The starting design is a nanobody modelled against a bacterial PPC domain-containing protein, which it meets mainly through CDR2, CDR3 and the neighbouring framework.

Target sequence: MEYLQEENRYLLKLQRGEPVIDSLLRFFTREKIDTGFVRAIGALKNVELGYFDFATKVYLRNKFPATYELLSFQGNISLVDGFPFCHAHVVLGEPTFHTIGGHLFEAEVAVTFEALIEKSSRLVTRKFDPETGLKLWQLG

Starting nanobody: QVQLVESGGGLVQAGGSLRLSCAASGFTRGLSAMAWYRQAPGKEREWVAAINLYDDETKYADSVKGRFTISRDNAKNTVYLQMNSLKPEDTAVYYCYVYNSAFYWGQGTQVTVSA

Predicted starting complex, target first:
């Protein structure tokens, strides 16, 4: 990975073969980024997506081995048990120009992953929500 | 398939010690952090301790600081909770909790501290 820092903003590039979520979390740990946002474009393969089924409170999961255009990566960074966590959703383009998307569990960089990361000066933590069974943002 | 196996629970006298273990398997990627939670009867599940697996930084709830130590072995995917100077109020089911891009719970192990 390569990056540049300008104040609270990071321009980050992940290289072909790097795991997206793992690489981002290693970066957040090293740079002490505990709250913020990530936006990115690129191309991904071996993508694992989720859809949260509210009735069962379980993720439907599926793996997509093909290569996709990363049309949108939108993530936020917050603290879970005092450590950084990345919650991200993606939109992926197919060769037919149809799209798929969902919660991103992980993917491999197929060509490039080019990101803007914005560190917040305010801390956001996640707390267990009994209604959904998820750890959600706790603001205030 | 993701699996978390807790062990090391049991009955112990106040002032005694126990060591809990949590082995994680079935992850296609490495874990970023592991934690212990506990739940006493009639209470909400509460956080106890956590370790960041990228740099081994540890964090503890105030109620257990100085008595409990979270650690891991060289295998990366096994975490321990050394519990010393146990009190009756430490009686609970202890849960392993792990995450990378989603959250996973173990089945729990009972710890009972008698007066």
């Amino acid at each position: 990975m390569e990056y540049l820092q300008e104040e609270n903003r990071y321009l980050l590039k992940l290289q072909r073969g790097e795991p997206v979520i793992d690489s981002l979390l290693r970066f957040f740990t090293r740079e002490k980024i505990d709250t913020g946002f990530v936006r990115a474009i690129g191309a991904l393969k071996n993508v694992e997506l989720g859809y949260f089924d509210f009735a069962t409170k379980v993720y439907l999961r599926n793996k997509f081995p093909a290569t996709y255009e990363l049309l949108s990566f939108q993530g936020n960074i917050s603290l879970v048990d005092g450590f950084p966590f990345c919650h991200a959703h993606v939109v992926l383009g197919e060769p037919t120009f149809h799209t798929i998307g969902g919660h991103l569990f992980e993917a491999e960089v197929a060509v490039t992953f080019e990101a803007l990361i914005e560190k917040s000066s305010r801390l956001v933590t996640r707390k267990f929500d009994p209604e959904t069974g998820l750890k959600l943002w706790q603001l205030g | 398939q993701v699996q978390l196996v807790e062990s090391g629970g049991g009955l112990v006298q106040a002032g005694g010690s126990l060591r809990l273990s949590c082995a994680a398997s079935g992850f296609t990627r490495g874990l970023s952090a592991m934690a212990w939670y506990r739940q006493a009867p009639g209470k909400e599940r509460e956080w106890v301790a956590a370790i960041n697996l990228y740099d081994d930084e540890t964090k503890y709830a105030d109620s257990v600081k100085g008595r409990f130590t979270i650690s891991r072995d060289n295998a990366k995917n096994t975490v321990y909770l050394q519990m010393n100077s146990l009190k009756p109020e430490d009686t609970a089911v202890y849960y392993c909790y792990v995450y990378n891009s989603a959250f996973y719970w173990g089945q729990g192990t009972q710890v009972t501290v008698s007066a």

Residues are numbered sequentially along each chain, not by an antibody scheme. In CDR2, Tyr54 lies against the target helix bearing Asp22, Leu25, Arg26 and Thr29, while Ala50, Asn52, Glu57 and Lys59 gather around the target's Phe83. Framework residues Tyr37 and Trp47 meet the target's Asp81, and CDR3 reaches across its Val80, Phe85 and Phe105.

Every structure and binding verdict here is a prediction from a modelled interface, not a measurement. Each round makes replacements in the incumbent, the best design so far, and is judged against it.

Q: Does the Tyr99 to Arg variant hold on to the target more tightly?

A: The prediction says yes. In CDR3, Tyr99 packs against the target's Val80 and Phe85 and hydrogen-bonds to the Val80 backbone. Arginine keeps all of this and adds bonds to the Phe83 and Pro84 backbone, probably because its forked tip can serve several carbonyls at once. The binder's Lys59 also gains a bond to the target's Gly82 backbone. Arg99 joins the incumbent.

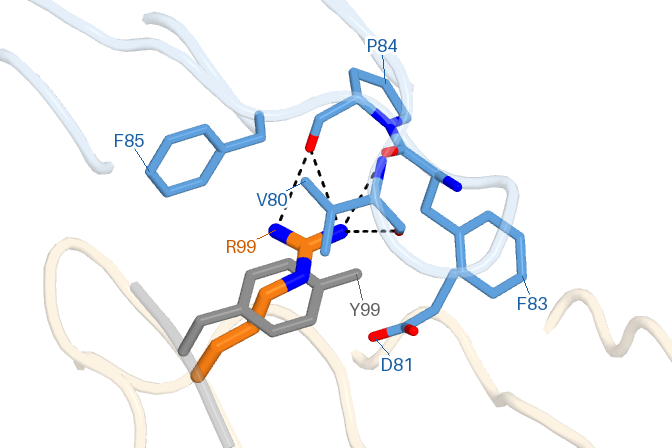
Tyr99 to Arg beside target Val80, Phe83, Pro84 and Phe85, with the old side chain gray, the new one orange and target residues blue. Each close-up shows one of several predicted models, with close polar atoms joined by dashes; the text follows the consensus of the predictions, so the two can differ.

Q: Do Asn52 to Tyr and Asp55 to Trp together compromise binding?

A: Yes, severely, in the model. Both CDR2 residues touch the target's Thr29, with Asn52 also resting on Phe83 and Asp55 forming a salt bridge to Lys32. The variant has no reliable docking arrangement. Two large rings may crowd this spot, though the round cannot apportion blame.

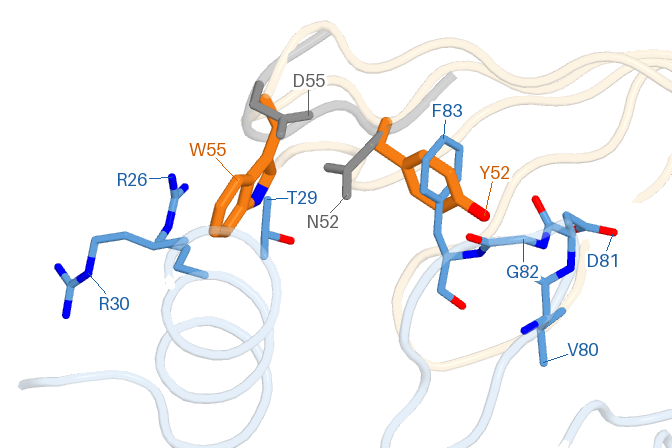
Asn52 to Tyr and Asp55 to Trp, laid onto the earlier pose near target Thr29 and Phe83.

Q: How would binding shift if the binder took on Tyr54 to Lys?

A: It would likely weaken sharply. Tyr54 hydrogen-bonds to the target's Asp22 and lies across Leu25, Arg26 and Thr29. With lysine, no convincing complex emerges. A flexible chain presumably cannot replace the flat ring, and its charge may sit badly near Arg26.

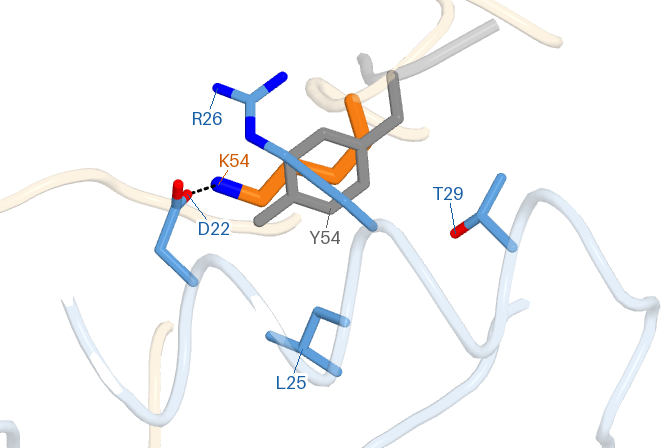
Tyr54 to Lys beside target Asp22, Leu25, Arg26 and Thr29.

Q: What does Tyr54 to Trp do to affinity?

A: It lowers predicted affinity greatly, and the binder's placement is again uncertain. Tryptophan is aromatic, but it is larger and lacks the hydroxyl that can reach the target's Asp22. The helix seems to require tyrosine's particular shape and polar tip.

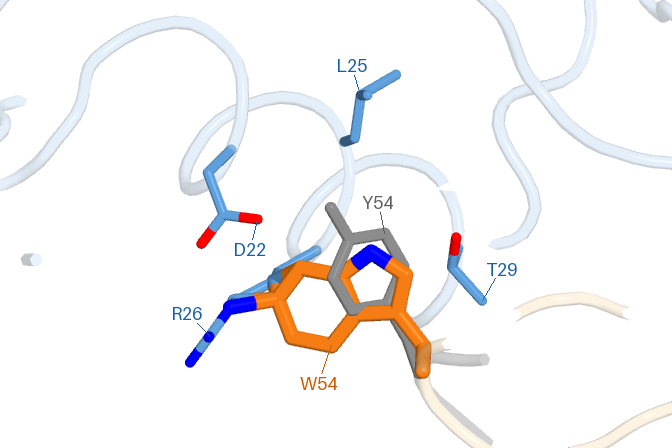
Tyr54 to Trp beside target Asp22, Leu25, Arg26 and Thr29.

Q: How would Asp55 to Lys change the binder's engagement with the target?

A: Modelled engagement becomes much weaker. Lysine still rests on the target's Thr29, but the salt bridge with Lys32 disappears. Putting a positive charge near that lysine is the likely problem, and a new contact between the binder's Arg29 and the target's Pro19 does not compensate.

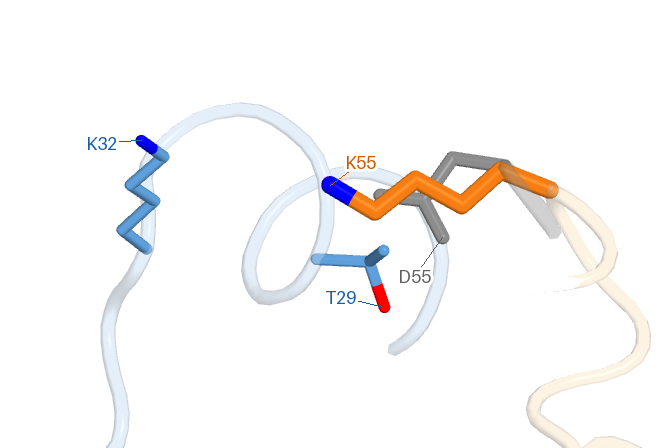
Asp55 to Lys beside target Thr29 and Lys32.

Q: With Ser101 to Lys and Phe103 to Leu, does the binder grip more tightly?

A: Seemingly not; its predicted grip loosens. In CDR3, Ser101 packs on the target's Phe105 and bonds to its backbone, while Phe103 covers Val80 and Phe85. Lys101 instead makes a backbone hydrogen bond with the target's Asp22, and Leu103 finds no lasting contact. Either loss of packing could explain the decline.

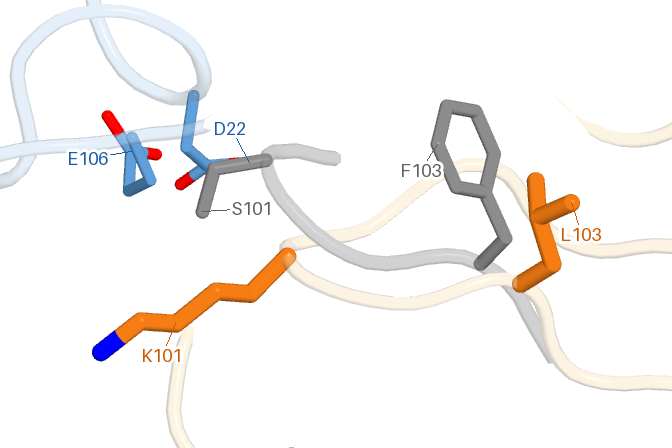
Ser101 to Lys and Phe103 to Leu near target Asp22 and Glu106, with the old binder laid onto the new pose.

Q: Does Glu57 to Val compromise binding relative to the incumbent?

A: No, the two are predicted to be about equal. In the incumbent, this CDR2 glutamate rests on the target's Phe83 and pairs with Lys32. Valine keeps only the packing, while the binder's Arg29 gains a salt bridge to the target's Glu48. The charge at 57 appears dispensable, but with no gain the incumbent stands.

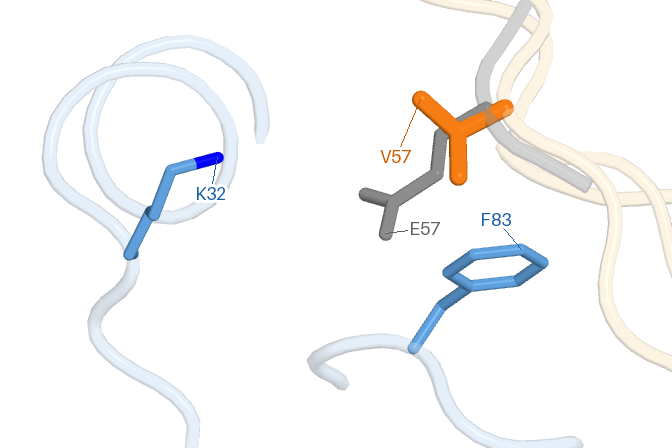
Glu57 to Val beside target Lys32 and Phe83.

Q: How would binding shift with Ala102 to Asp?

A: It would probably strengthen. Ala102 in CDR3 only grazes the target's Arg61, whereas aspartate forms a salt bridge with it and packs against Phe105. Supplying a partner for that positive charge is the likely benefit. The bridge from the binder's Arg29 to the target's Glu48 appears here too. Asp102 is carried forward alongside Arg99.

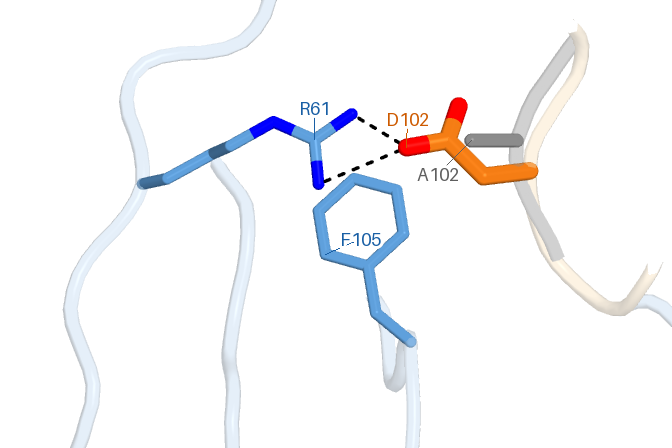
Ala102 to Asp beside target Arg61 and Phe105.

Q: What do Gly30 to Ala and Tyr97 to Lys together do to affinity?

A: They raise predicted affinity. In CDR1, Gly30 has no stable contact, and alanine just brushes the target's Asp22 and Arg26. In CDR3, Tyr97 packs against the target's Asp81 and Lys135; lysine makes a salt bridge with Asp81, though it sits near the like charge of Lys135. The binder's Phe103 also gains packing on Val80. The bridge is a plausible explanation, but neither replacement is tested alone. Both enter the incumbent.

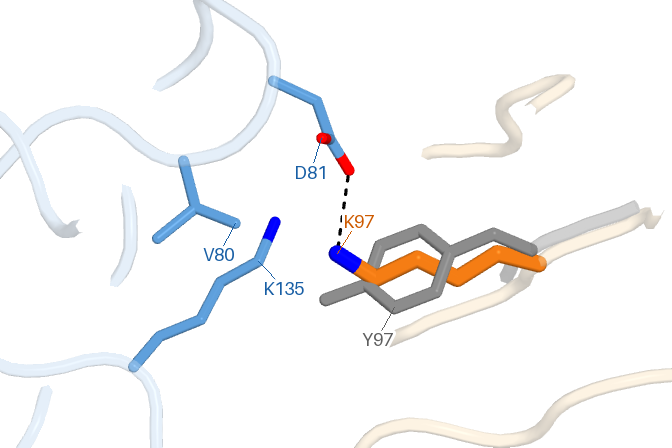
Tyr97 to Lys beside target Val80, Asp81 and Lys135.

Q: How would Asp56 to Ser change engagement?

A: It leaves predicted engagement essentially unchanged. Neither side chain at this CDR2 position keeps hold of the target, so there is apparently little to gain or lose. Asp56 stays.

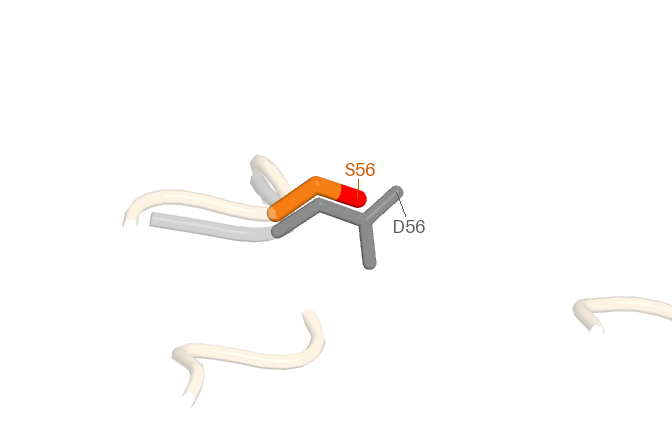
Asp56 to Ser, with no target residue close enough to draw.

Q: Does Tyr54 to Lys, made in the present incumbent, give a tighter hold?

A: Seemingly not; the predicted hold is far looser. Tyrosine still bonds to the target's Asp22 and covers the adjoining helix, and lysine again yields no dependable complex. The gains elsewhere do not appear to make this anchor optional.

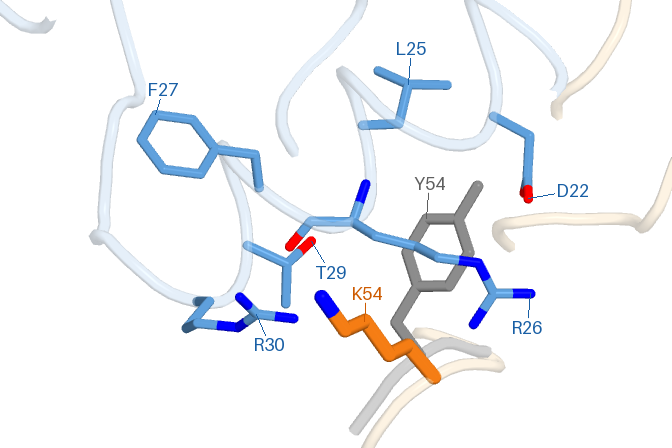
Tyr54 to Lys, laid onto the earlier pose near target Asp22, Leu25, Arg26 and Thr29.

Q: Does Asn52 to Phe compromise binding?

A: Yes, heavily, by prediction. Asn52 hydrogen-bonds to the target's Thr29 and rests on Phe83, while the phenylalanine variant cannot be placed with confidence. A ring here is harmful even with Asp55 intact, which suggests a cramped space.

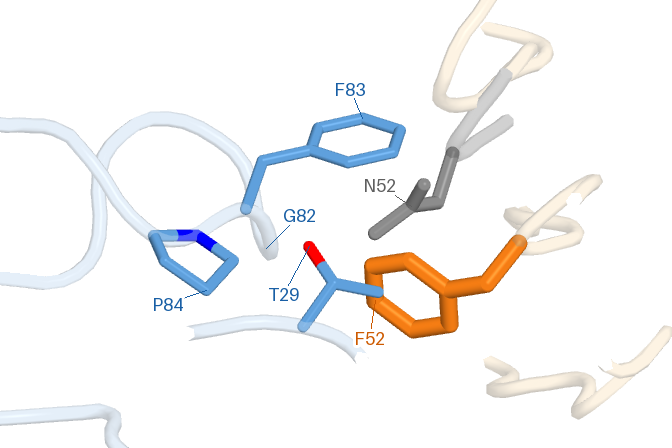
Asn52 to Phe beside target Thr29, Gly82, Phe83 and Pro84.

Q: How would binding shift if the binder took on Glu57 to Tyr?

A: It would likely weaken a great deal. Glu57 packs on the target's Phe83, but tyrosine lies against Lys32 and the whole binder moves. Its Arg29 leaves the target's Glu48 and Glu106 for Asp22 and the like-charged Arg26, and its Ala35 loses touch with Asp81. Since valine is tolerated, bulk is the probable cause.

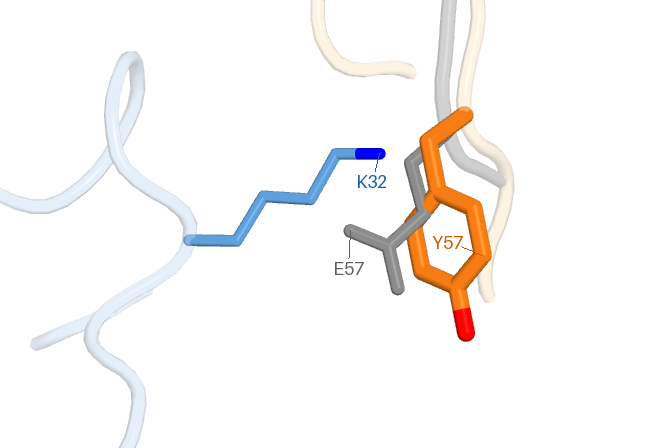
Glu57 to Tyr near target Lys32, with the old binder laid onto the new pose.

Q: What do Ser32 to Ile and Asn100 to Ser together do to affinity?

A: Predicted affinity falls steeply. The binder's Ser32 in CDR1 and Asn100 in CDR3 both skim the target's Leu25, with Asn100 also close to Phe85. Ile32 packs on the target's Arg26 and Thr29, and Ser100 brushes Asp22 and Arg26. The binder slides, with the same losses at its Arg29 and Ala35 as in the previous round. The new packing seems to come at the expense of the overall fit, and either replacement could be responsible.

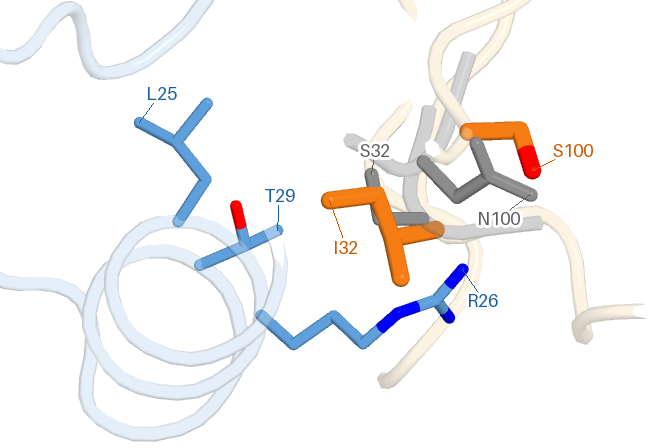
Ser32 to Ile and Asn100 to Ser near target Leu25, Arg26 and Thr29, with the old binder laid onto the new pose.

Q: How would Ala50 to Glu change engagement?

A: It greatly weakens predicted engagement, leaving no trustworthy placement. Ala50 in CDR2 sits directly against the target's Phe83. Glutamate would probably force extra bulk and a negative charge into a snug spot near the target's Asp81.

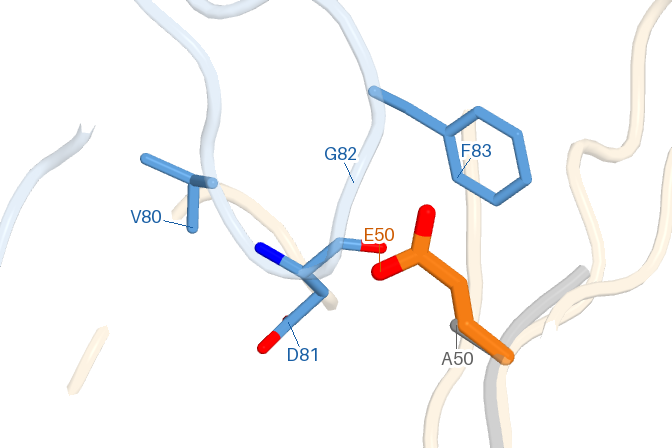
Ala50 to Glu, laid onto the earlier pose near target Val80, Asp81, Gly82 and Phe83.

Q: Does the Asn52 to Ser variant hold on more tightly?

A: Seemingly not; its predicted grip stays similar. Serine keeps the packing on the target's Phe83 but gives up the hydrogen bond to Thr29. The binder's Asp55 also loses contact with Thr29, and its Arg99 with Phe85. Small size therefore seems to matter more at 52 than the hydrogen bond does. The incumbent keeps Asn52.

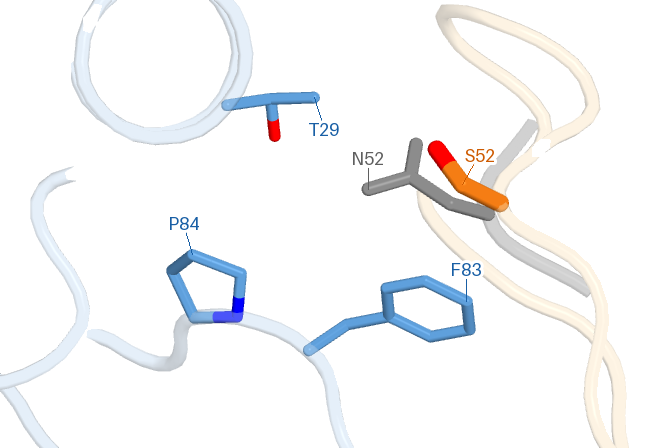
Asn52 to Ser beside target Thr29, Phe83 and Pro84.

Q: Does Tyr54 to Asn compromise binding?

A: Yes, the prediction is far poorer. Asparagine abandons tyrosine's contacts along the helix and touches the target's Arg30 instead. The binder shifts, its Arg29 moving to the target's Pro19, Asp22 and Ser23. A short polar side chain apparently cannot stand in for the ring.

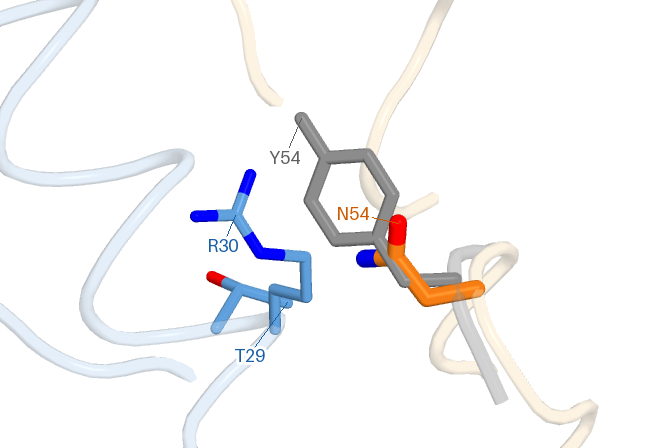
Tyr54 to Asn near target Thr29 and Arg30, with the old binder laid onto the new pose.

Q: How would binding shift with Tyr54 to Val?

A: It would likely weaken drastically, and no credible arrangement is found. Valine is hydrophobic, but it cannot hydrogen-bond to the target's Asp22 and is probably too short to span Leu25, Arg26 and Thr29. The incumbent is retained.

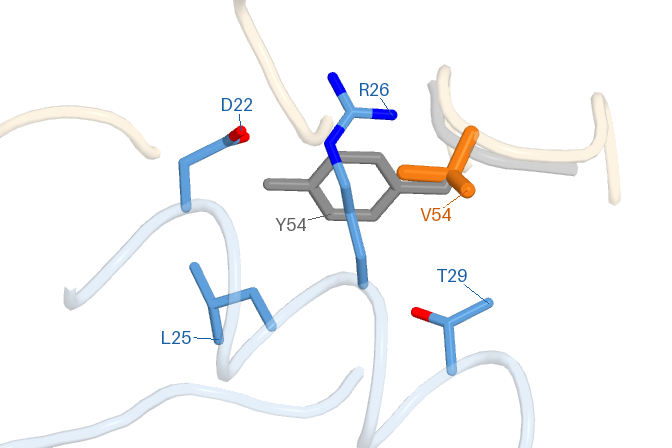
Tyr54 to Val, laid onto the earlier pose near target Asp22, Leu25, Arg26 and Thr29.

The best design overall comes from round 9 and carries Gly30 to Ala, Tyr97 to Lys, Tyr99 to Arg and Ala102 to Asp. It is predicted to bind far better than the start, with a confidently modelled interface.

Final nanobody: QVQLVESGGGLVQAGGSLRLSCAASGFTRALSAMAWYRQAPGKEREWVAAINLYDDETKYADSVKGRFTISRDNAKNTVYLQMNSLKPEDTAVYYCKVRNSDFYWGQGTQVTVSA

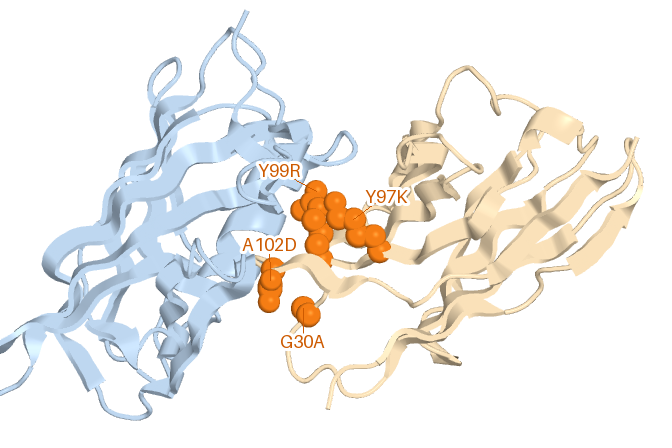
The whole final complex, with the target pale blue, the binder pale orange and side chains that differ from the start as orange spheres.

Against this target, the predictions favor a well-preserved CDR2 and charged CDR3 side chains with specific partners. Tyr54 anchors the binder on the target's Asp22 helix, and lysine, tryptophan, asparagine and valine all fall far short of it. Around the target's Phe83, modest size suits best: alanine at binder position 50, asparagine or serine at 52, and glutamate or valine at 57.

In CDR3, the models favor Arg99 for the target's backbone at Val80, Phe83 and Pro84, and Asp102 for its Arg61. Lys97, tested only together with Ala30, joins framework Tyr37 and Trp47 around the target's Asp81. Ser101 and Phe103 are worth keeping as a pair for their packing on the target's Phe105, Val80 and Phe85.

The predictions argue against replacing Tyr54, putting rings at binder positions 52 or 57, placing glutamate at 50 or lysine at 55, and combining Ile32 with Ser100.